Engineer: The target is ribosomal protein S6 from Piroplasmida: MVFYESYLLFSKHITNEDIAALVSHISKLATINHGILLRTQDLGLRYTSHRVQKPRLGLFWYGKYYYVALAANPKVVPGLHKLYNSNEHILRHMTQRMLYRTNLITSPYSHLYQDP

The starting design is a minibinder of 85 residues: HHHDEEELNRLLVRAAREVQKAAEKHPDSRVLRRLQLNILDVMQDPNDRRARRRARRLLRRRAKNFGGELRRRMRALARFLERHQ

This is the structural model for those sequences.
């Protein structure tokens, strides 16, 4: 069993109902892959490329950030990608193995505020 | 060994779900936080004997502090870990 985290960028127009439906599907995928949805966190509306002076980049990266943590069999990853790619409200997504288990307790956004 | 791993995984997931529900109701509980982390340690590496021992000891010490489904799942997981050291 492996711990995964997904960072999702939603359209600013996404509704709480749309988010709840997506979270329900993620939870079902985790359960099918012998795992569990561990945490979700609304990270808020943000510009990720705020310091980049190109309006096109800023406009593409403005939206609602959302965090998901789950434990499951590695076979969950293709299913998550298919689910995310099929959702019209998801502008960008990234799924990785969990780097810090403290993200299950505290906001993972403290790790993201420090640009690489 | 395969059947034991599958049963351990089911017990871990069931206990983790009940701890997670309780932690949502009591977000400041250090005991529930420790339970969650110790269960997750075993989920991440079921063959880690130190993680299994830590989880077993905490589950046994704290099960009486809770009731209902949470207590039942904590005790079931602890019994399994005791039998399969």
């Amino acid at each position: 069993m492996v711990f995964y985290e997904s960072y999702l960028l939603f359209s600013k127009h996404i509704t709480n109902e749309d988010i709840a439906a997506l979270v329900s599907h993620i939870s079902k995928l985790a359960t099918i892959n012998h795992g569990i949805l561990l945490r979700t966190q609304d990270l808020g509306l943000r510009y990720t490329s705020h310091r980049v002076q190109k309006p096109r980049l800023g406009l593409f990266w403005y939206g609602k950030y959302y965090y998901v943590a789950l434990a499951a069999n590695p076979k969950v990853v293709p299913g998550l990608h298919k689910l995310y790619n099929s959702n019209e409200h998801i502008l960008r997504h990234m799924t990785q193995r969990m780097l810090y288990r403290t993200n299950l307790i505290t906001s993972p956004y403290s790790h993201l505020y420090q640009d690489p | 060994h395969h059947h034991d791993e599958e049963e351990l995984n089911r017990l871990l997931v069931r206990a983790a779900r009940e701890v997670q529900k309780a932690a949502e109701k009591h977000p400041d509980s250090r005991v529930l936080r420790r339970l969650q982390l110790n269960i997750l340690d075993v989920m991440q590496d079921p063959n880690d004997r130190r993680a299994r021992r830590r989880a077993r000891r905490l589950l046994r010490r704290r099960a009486k502090n809770f009731g209902g489904e949470l207590r039942r799942r904590m005790r079931a997981l602890a019994r399994f870990l005791e039998r399969h050291q």

How does it sit on the target?

Analyst: It has no reliably predicted position there. Every structure and every judgment of binding we discuss is computed rather than measured.

Engineer: What does L37F do, in the binder's second helix?

Analyst: Without a settled starting pose, Leu37 has no partners to name. Predicted affinity rises, and this variant becomes the current lead. Phe37 lies against the target's Arg101 and Ile105, and its backbone forms a hydrogen bond to Arg101. The broad ring probably helps seat the helix on the hydrocarbon parts of those side chains.

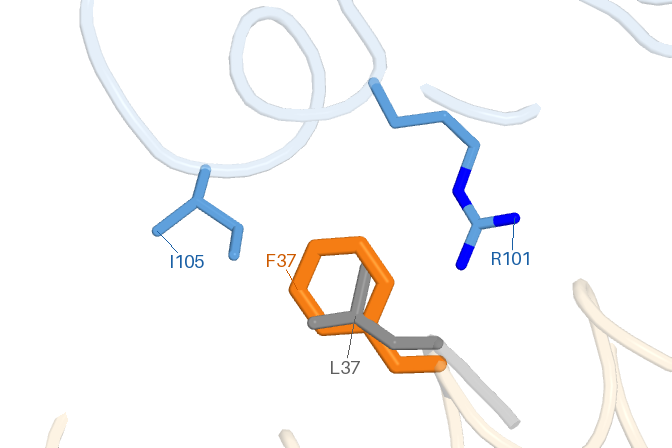
L37F beside target Arg101 and Ile105, with the old side chain in gray, the new one in orange and target residues in blue. Throughout, dashed lines are the polar contacts of just the one model drawn; the text follows the consensus of the predictions, so the two can differ.

Engineer: And Q20E, in the first helix?

Analyst: Gln20 hydrogen-bonds to the backbone of the target's Leu37 and Leu38, in a strand. Predicted binding is greatly reduced, and no dependable pose remains. Glutamine can both donate and accept hydrogen bonds, whereas glutamate only accepts, so the substitution likely breaks that pairing and puts a negative charge near backbone oxygens.

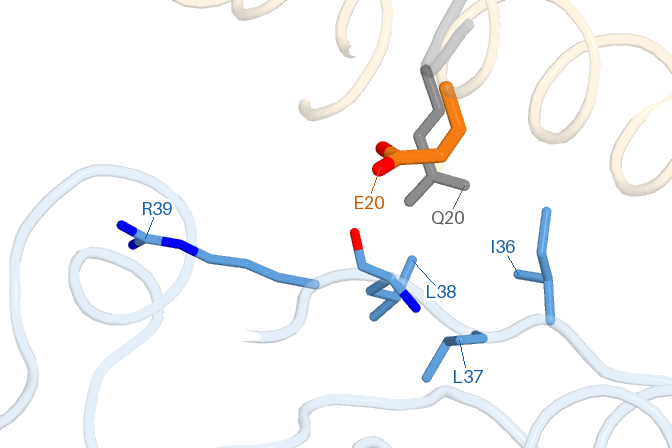
Q20E with target Ile36, Leu37, Leu38 and Arg39.

Engineer: What about V31I?

Analyst: Val31, in the second helix, has no lasting contact with the target. Predicted binding is essentially unchanged, so valine stays. Isoleucine finds no partner either, which may be why its extra carbon matters little.

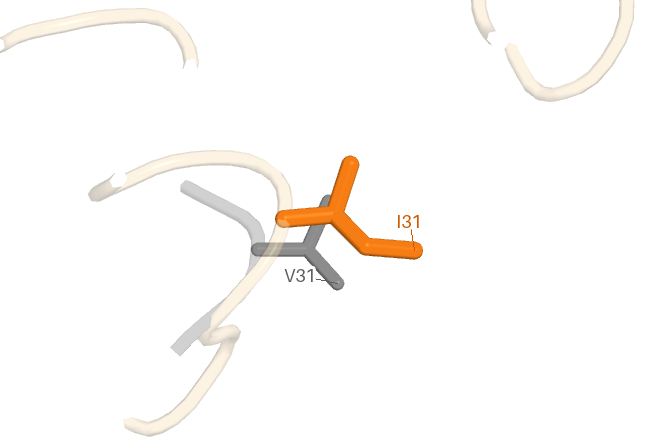
V31I, with no target residue near enough to show.

Engineer: How does N38R fare?

Analyst: The binder's Asn38, on the same helix, does not engage the target. The substitution is predicted to be harmless, but is not kept. Even the long arginine makes no steady contact, suggesting that this position points away from the interface.

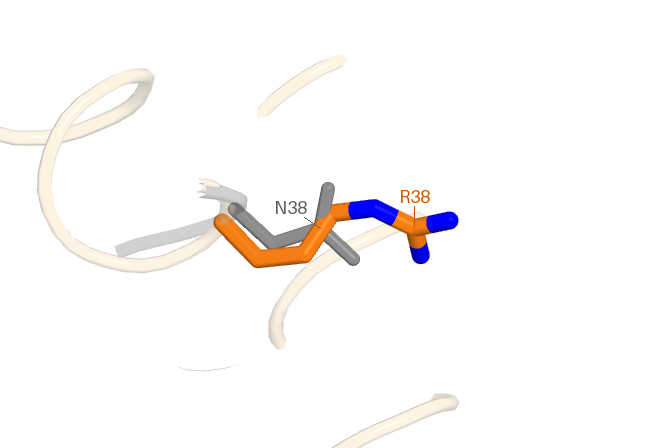
N38R, with no target residue in drawing range.

Engineer: What happens with A22E/L40A?

Analyst: Ala22, in the first helix, has no regular partner, while Leu40, in the second, rests on the target's Phe3. Predicted affinity falls sharply, and the binder's placement becomes uncertain. Trimming leucine to alanine plausibly removes hydrophobic cover from Phe3, though the new glutamate may share the blame.

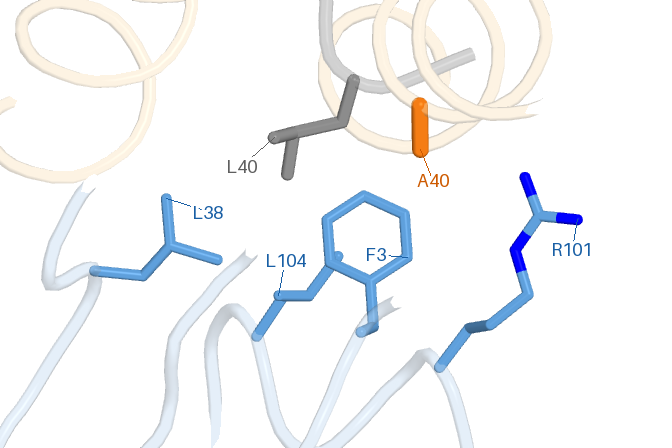
L40A with target Phe3, Leu38, Arg101 and Leu104.

Engineer: And R33P/Q44F, both in the second helix?

Analyst: Arg33 leans on the target's Ile105, and Gln44 hydrogen-bonds to its Arg101. Predicted binding is about the same, and the current lead stands. The pose shifts, however. Pro33 has no steady contact, while Phe44 nestles among target Phe3, Met98, Tyr100, Arg101 and Leu104. Binder Asp41 now touches Arg101, and Asp45 and Asp48 form salt bridges with it, but Phe37 loses its backbone hydrogen bond and Leu40 leaves Phe3. The gains and losses may cancel.

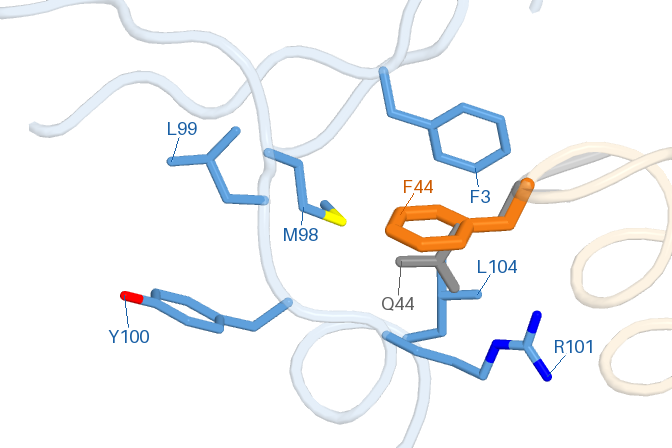
Q44F with target Phe3, Met98, Tyr100, Arg101 and Leu104, the old binder overlaid on the new pose.

Engineer: What does R17K/L40P do?

Analyst: Arg17, in the first helix, lies against the target's Ile36, and Leu40 against its Phe3. The pair is predicted to be very harmful, leaving no trustworthy pose. Proline lacks the backbone hydrogen a helix needs, as well as leucine's reach, so it is the likelier cause, but the lysine's effect cannot be separated.

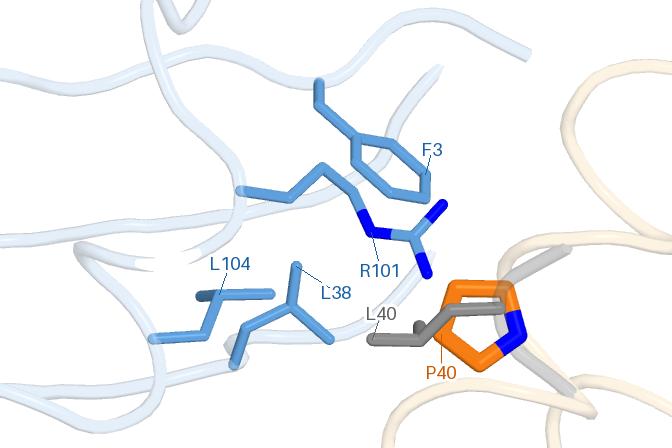
L40P with target Phe3, Leu38, Arg101 and Leu104, the variant overlaid on the earlier design's pose.

Engineer: How about R33E/Q44F?

Analyst: These again replace Arg33, on target Ile105, and Gln44, bonded to target Arg101. Predicted affinity falls, and the binder has no clear placement. This variant differs from R33P/Q44F only at position 33, so alongside Phe44, glutamate does worse there than proline. Its negative charge may be unwelcome.

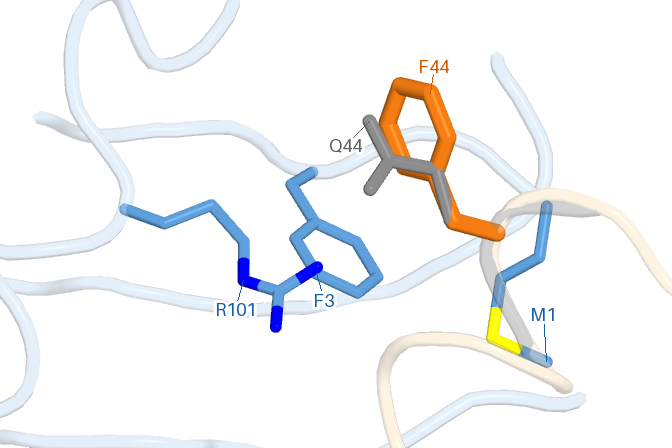
Q44F with target Met1, Phe3 and Arg101, the variant superimposed on the earlier design's pose.

Engineer: And V13T?

Analyst: Val13, in the first helix, sits against Gly35 in a target loop. Predicted binding is reduced, with no reliable pose. Threonine has nearly valine's shape but swaps a methyl for a hydroxyl, so this close approach probably favors a nonpolar surface.

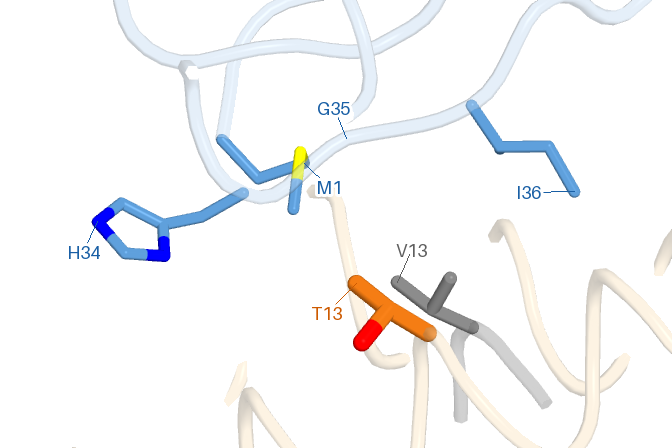
V13T with target Met1, His34, Gly35 and Ile36.

Engineer: What comes of M43Y?

Analyst: Met43, in the second helix, touches the target's Met1 and Phe3. Predicted affinity falls steeply, and the pose is no longer defined. Flexible methionine can mold itself to a space where a rigid ring with a polar tip may not fit.

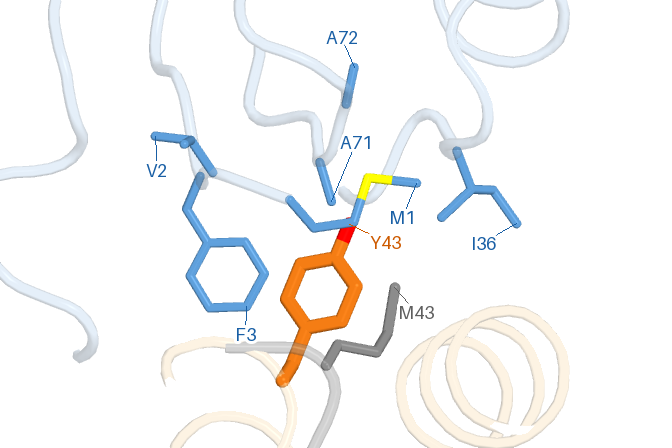
M43Y with target Met1, Phe3, Ile36 and Ala71.

Engineer: What about F37V?

Analyst: Phe37 contacts target Arg101 and Ile105, with its backbone bonded to Arg101. Valine is predicted to be very harmful, and the binder finds no settled position. It is shorter than either phenylalanine or leucine and less suited to a helix, so it may fail to reach that patch.

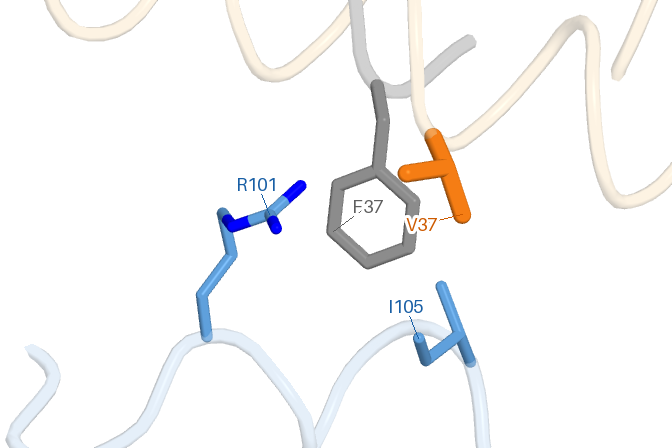
F37V with target Arg101 and Ile105.

Engineer: And R33I/M43I?

Analyst: Arg33 meets the target's Ile105, and Met43 its Met1 and Phe3. Predicted binding is greatly reduced, with no dependable pose to inspect. Isoleucine branches next to the backbone and may be a poor stand-in for either long, flexible side chain, but neither substitution is isolated.

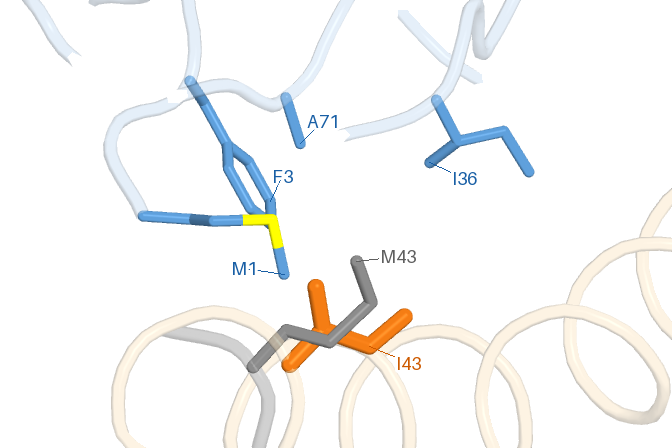
M43I with target Met1, Phe3, Ile36 and Ala71.

Engineer: How does E24A fare?

Analyst: Glu24, in the first helix, makes no steady contact with the target. Predicted affinity rises, so E24A joins L37F in the current lead. Ala24 has no regular partner in this variant either, so contacts do not explain the gain. Alanine may stabilize the helix or remove an unfavorable charge.

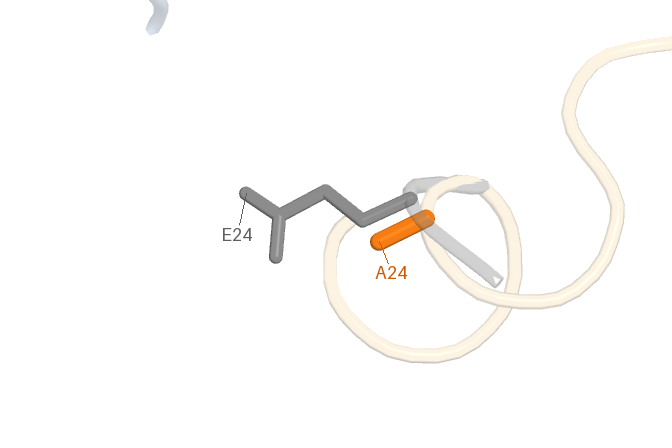
E24A, with no target residue close enough to appear.

Engineer: What happens with D28Y/Q36Y?

Analyst: Neither Asp28, in a binder loop, nor Gln36, in the second helix, engages the target. Predicted binding is improved, and both substitutions enter the current lead. Tyr28 has no steady partner, but Tyr36 hydrogen-bonds to the backbone of target Leu38. The pose shifts, bringing binder Val13 against target Met1 and binder Gln20 against target Ile36, while binder Asn9 loses a hydrogen bond to the backbone of target His34. Tyr36 reaching the strand is a plausible cause, although the credit belongs to the pair.

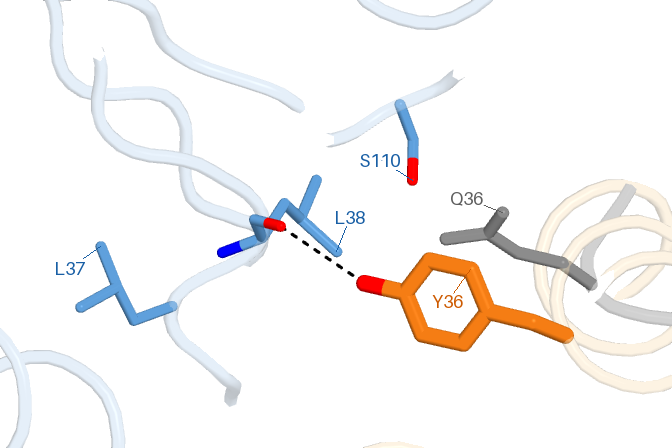
Q36Y with target Leu37, Leu38 and Ser110.

Engineer: And A16M/F37L?

Analyst: Ala16, in the first helix, only grazes the target's Ile36, and Phe37 now rests on its Leu104. The pair is predicted to be helpful and is carried into the current lead. Met16 lies across target Ile36 and Leu38, and the binder's restored Leu37 meets Ile105. Binder Arg33 gains a hydrogen bond to the backbone of Ile105, and Leu40 reaches target Leu104. Binder Arg17 and Tyr36 lose their bonds to the target backbone at Gly35 and Leu38, respectively. Methionine may fill a hydrophobic gap, making a ring at 37 less necessary, but this does not show that leucine alone beats phenylalanine.

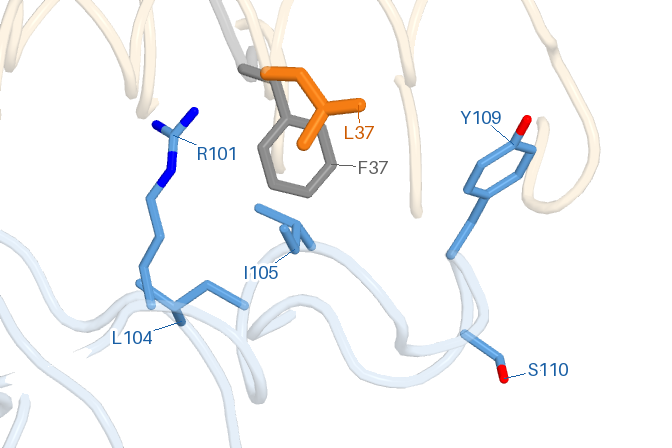
F37L with target Arg101, Leu104, Ile105, Tyr109 and Ser110.

Engineer: What does R33Q do?

Analyst: Arg33 now bonds to the backbone of target Ile105 and lies against Tyr109. Predicted affinity falls. Gln33 merely brushes target Pro108, and binder Arg17 loses a hydrogen bond to target Thr31. The shorter, neutral glutamine probably cannot reproduce arginine's contacts.

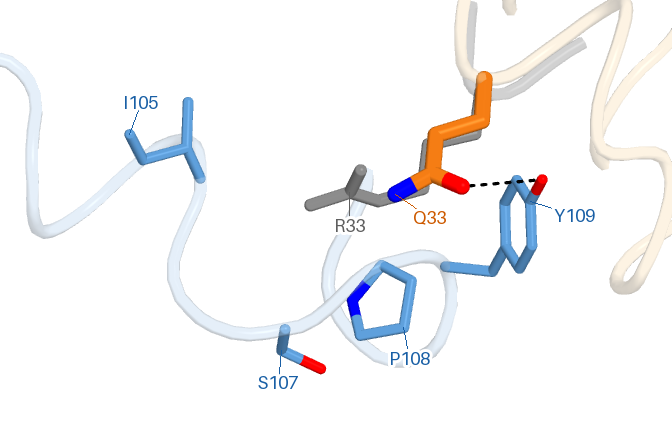
R33Q with target Ile105, Ser107, Pro108 and Tyr109.

Engineer: And R14A?

Analyst: Arg14, in the first helix, has no lasting target contact. Predicted binding is about unchanged, and the substitution is not adopted. Ala14 also has no partner. The bond from binder Arg17 to target Thr31 disappears here too, which suggests it contributes little.

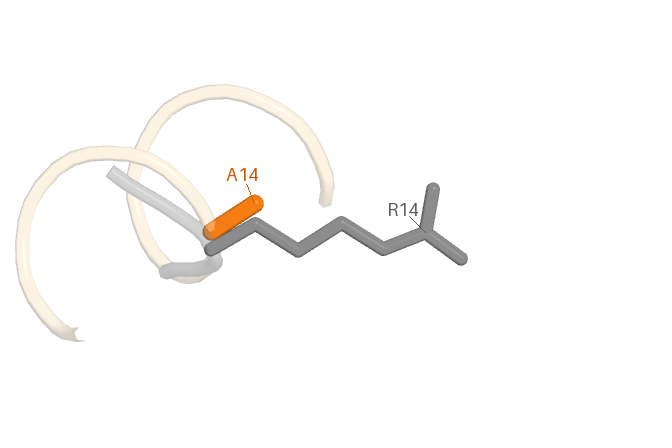
R14A, with no target residue near enough to draw.

Engineer: Which design comes out best overall?

Analyst: The one carrying A16M/E24A/D28Y/Q36Y, with position 37 back at leucine: HHHDEEELNRLLVRAMREVQKAAAKHPYSRVLRRLYLNILDVMQDPNDRRARRRARRLLRRRAKNFGGELRRRMRALARFLERHQ

Its predicted binding is greatly improved over the start, and its interface is modelled with confidence.

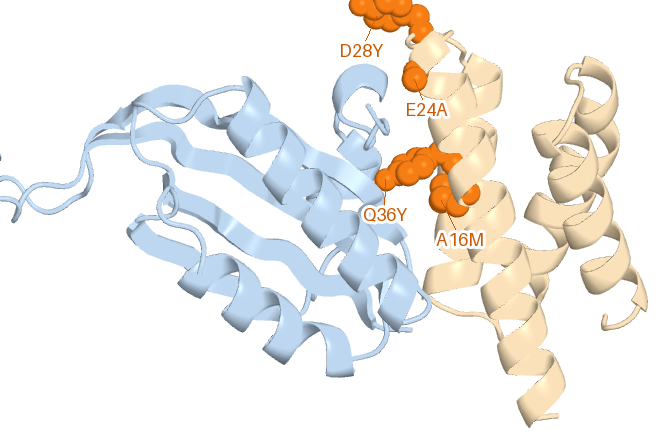
The whole final complex, with the target in pale blue, the binder in pale orange and side chains that differ from the start as orange spheres.

Engineer: So what does this target want from a binder?

Analyst: The predictions favor two helices presenting a hydrophobic center with polar contacts around it. On the first, they favor nonpolar Val13 against target Gly35, and a neutral amide at Gln20 bonding to the backbone of target Leu37. Met16 covers target Ile36 and Leu38, with Arg17 also against Ile36. Alanine is preferred over glutamate at 24, where it touches target Gln114 in the final model.

On the second helix, they favor a sizable hydrophobic residue at 37 for target Ile105, Leu40 for target Phe3, Leu38 and Leu104, and flexible Met43 for target Met1 and Phe3. At one end, the long Arg33 reaches the target's Ile105 backbone and Tyr109, while Tyr36 rests on its Leu112. At the other, Asp41 forms a salt bridge and Gln44 a hydrogen bond with target Arg101. Support for Met16, Tyr36 and Leu40 comes only from paired substitutions, and Asp41 is never varied.

The predictions argue against glutamate at 20 or 33, glutamine at 33, threonine at 13, valine at 37 and tyrosine at 43, and probably against alanine or proline at 40.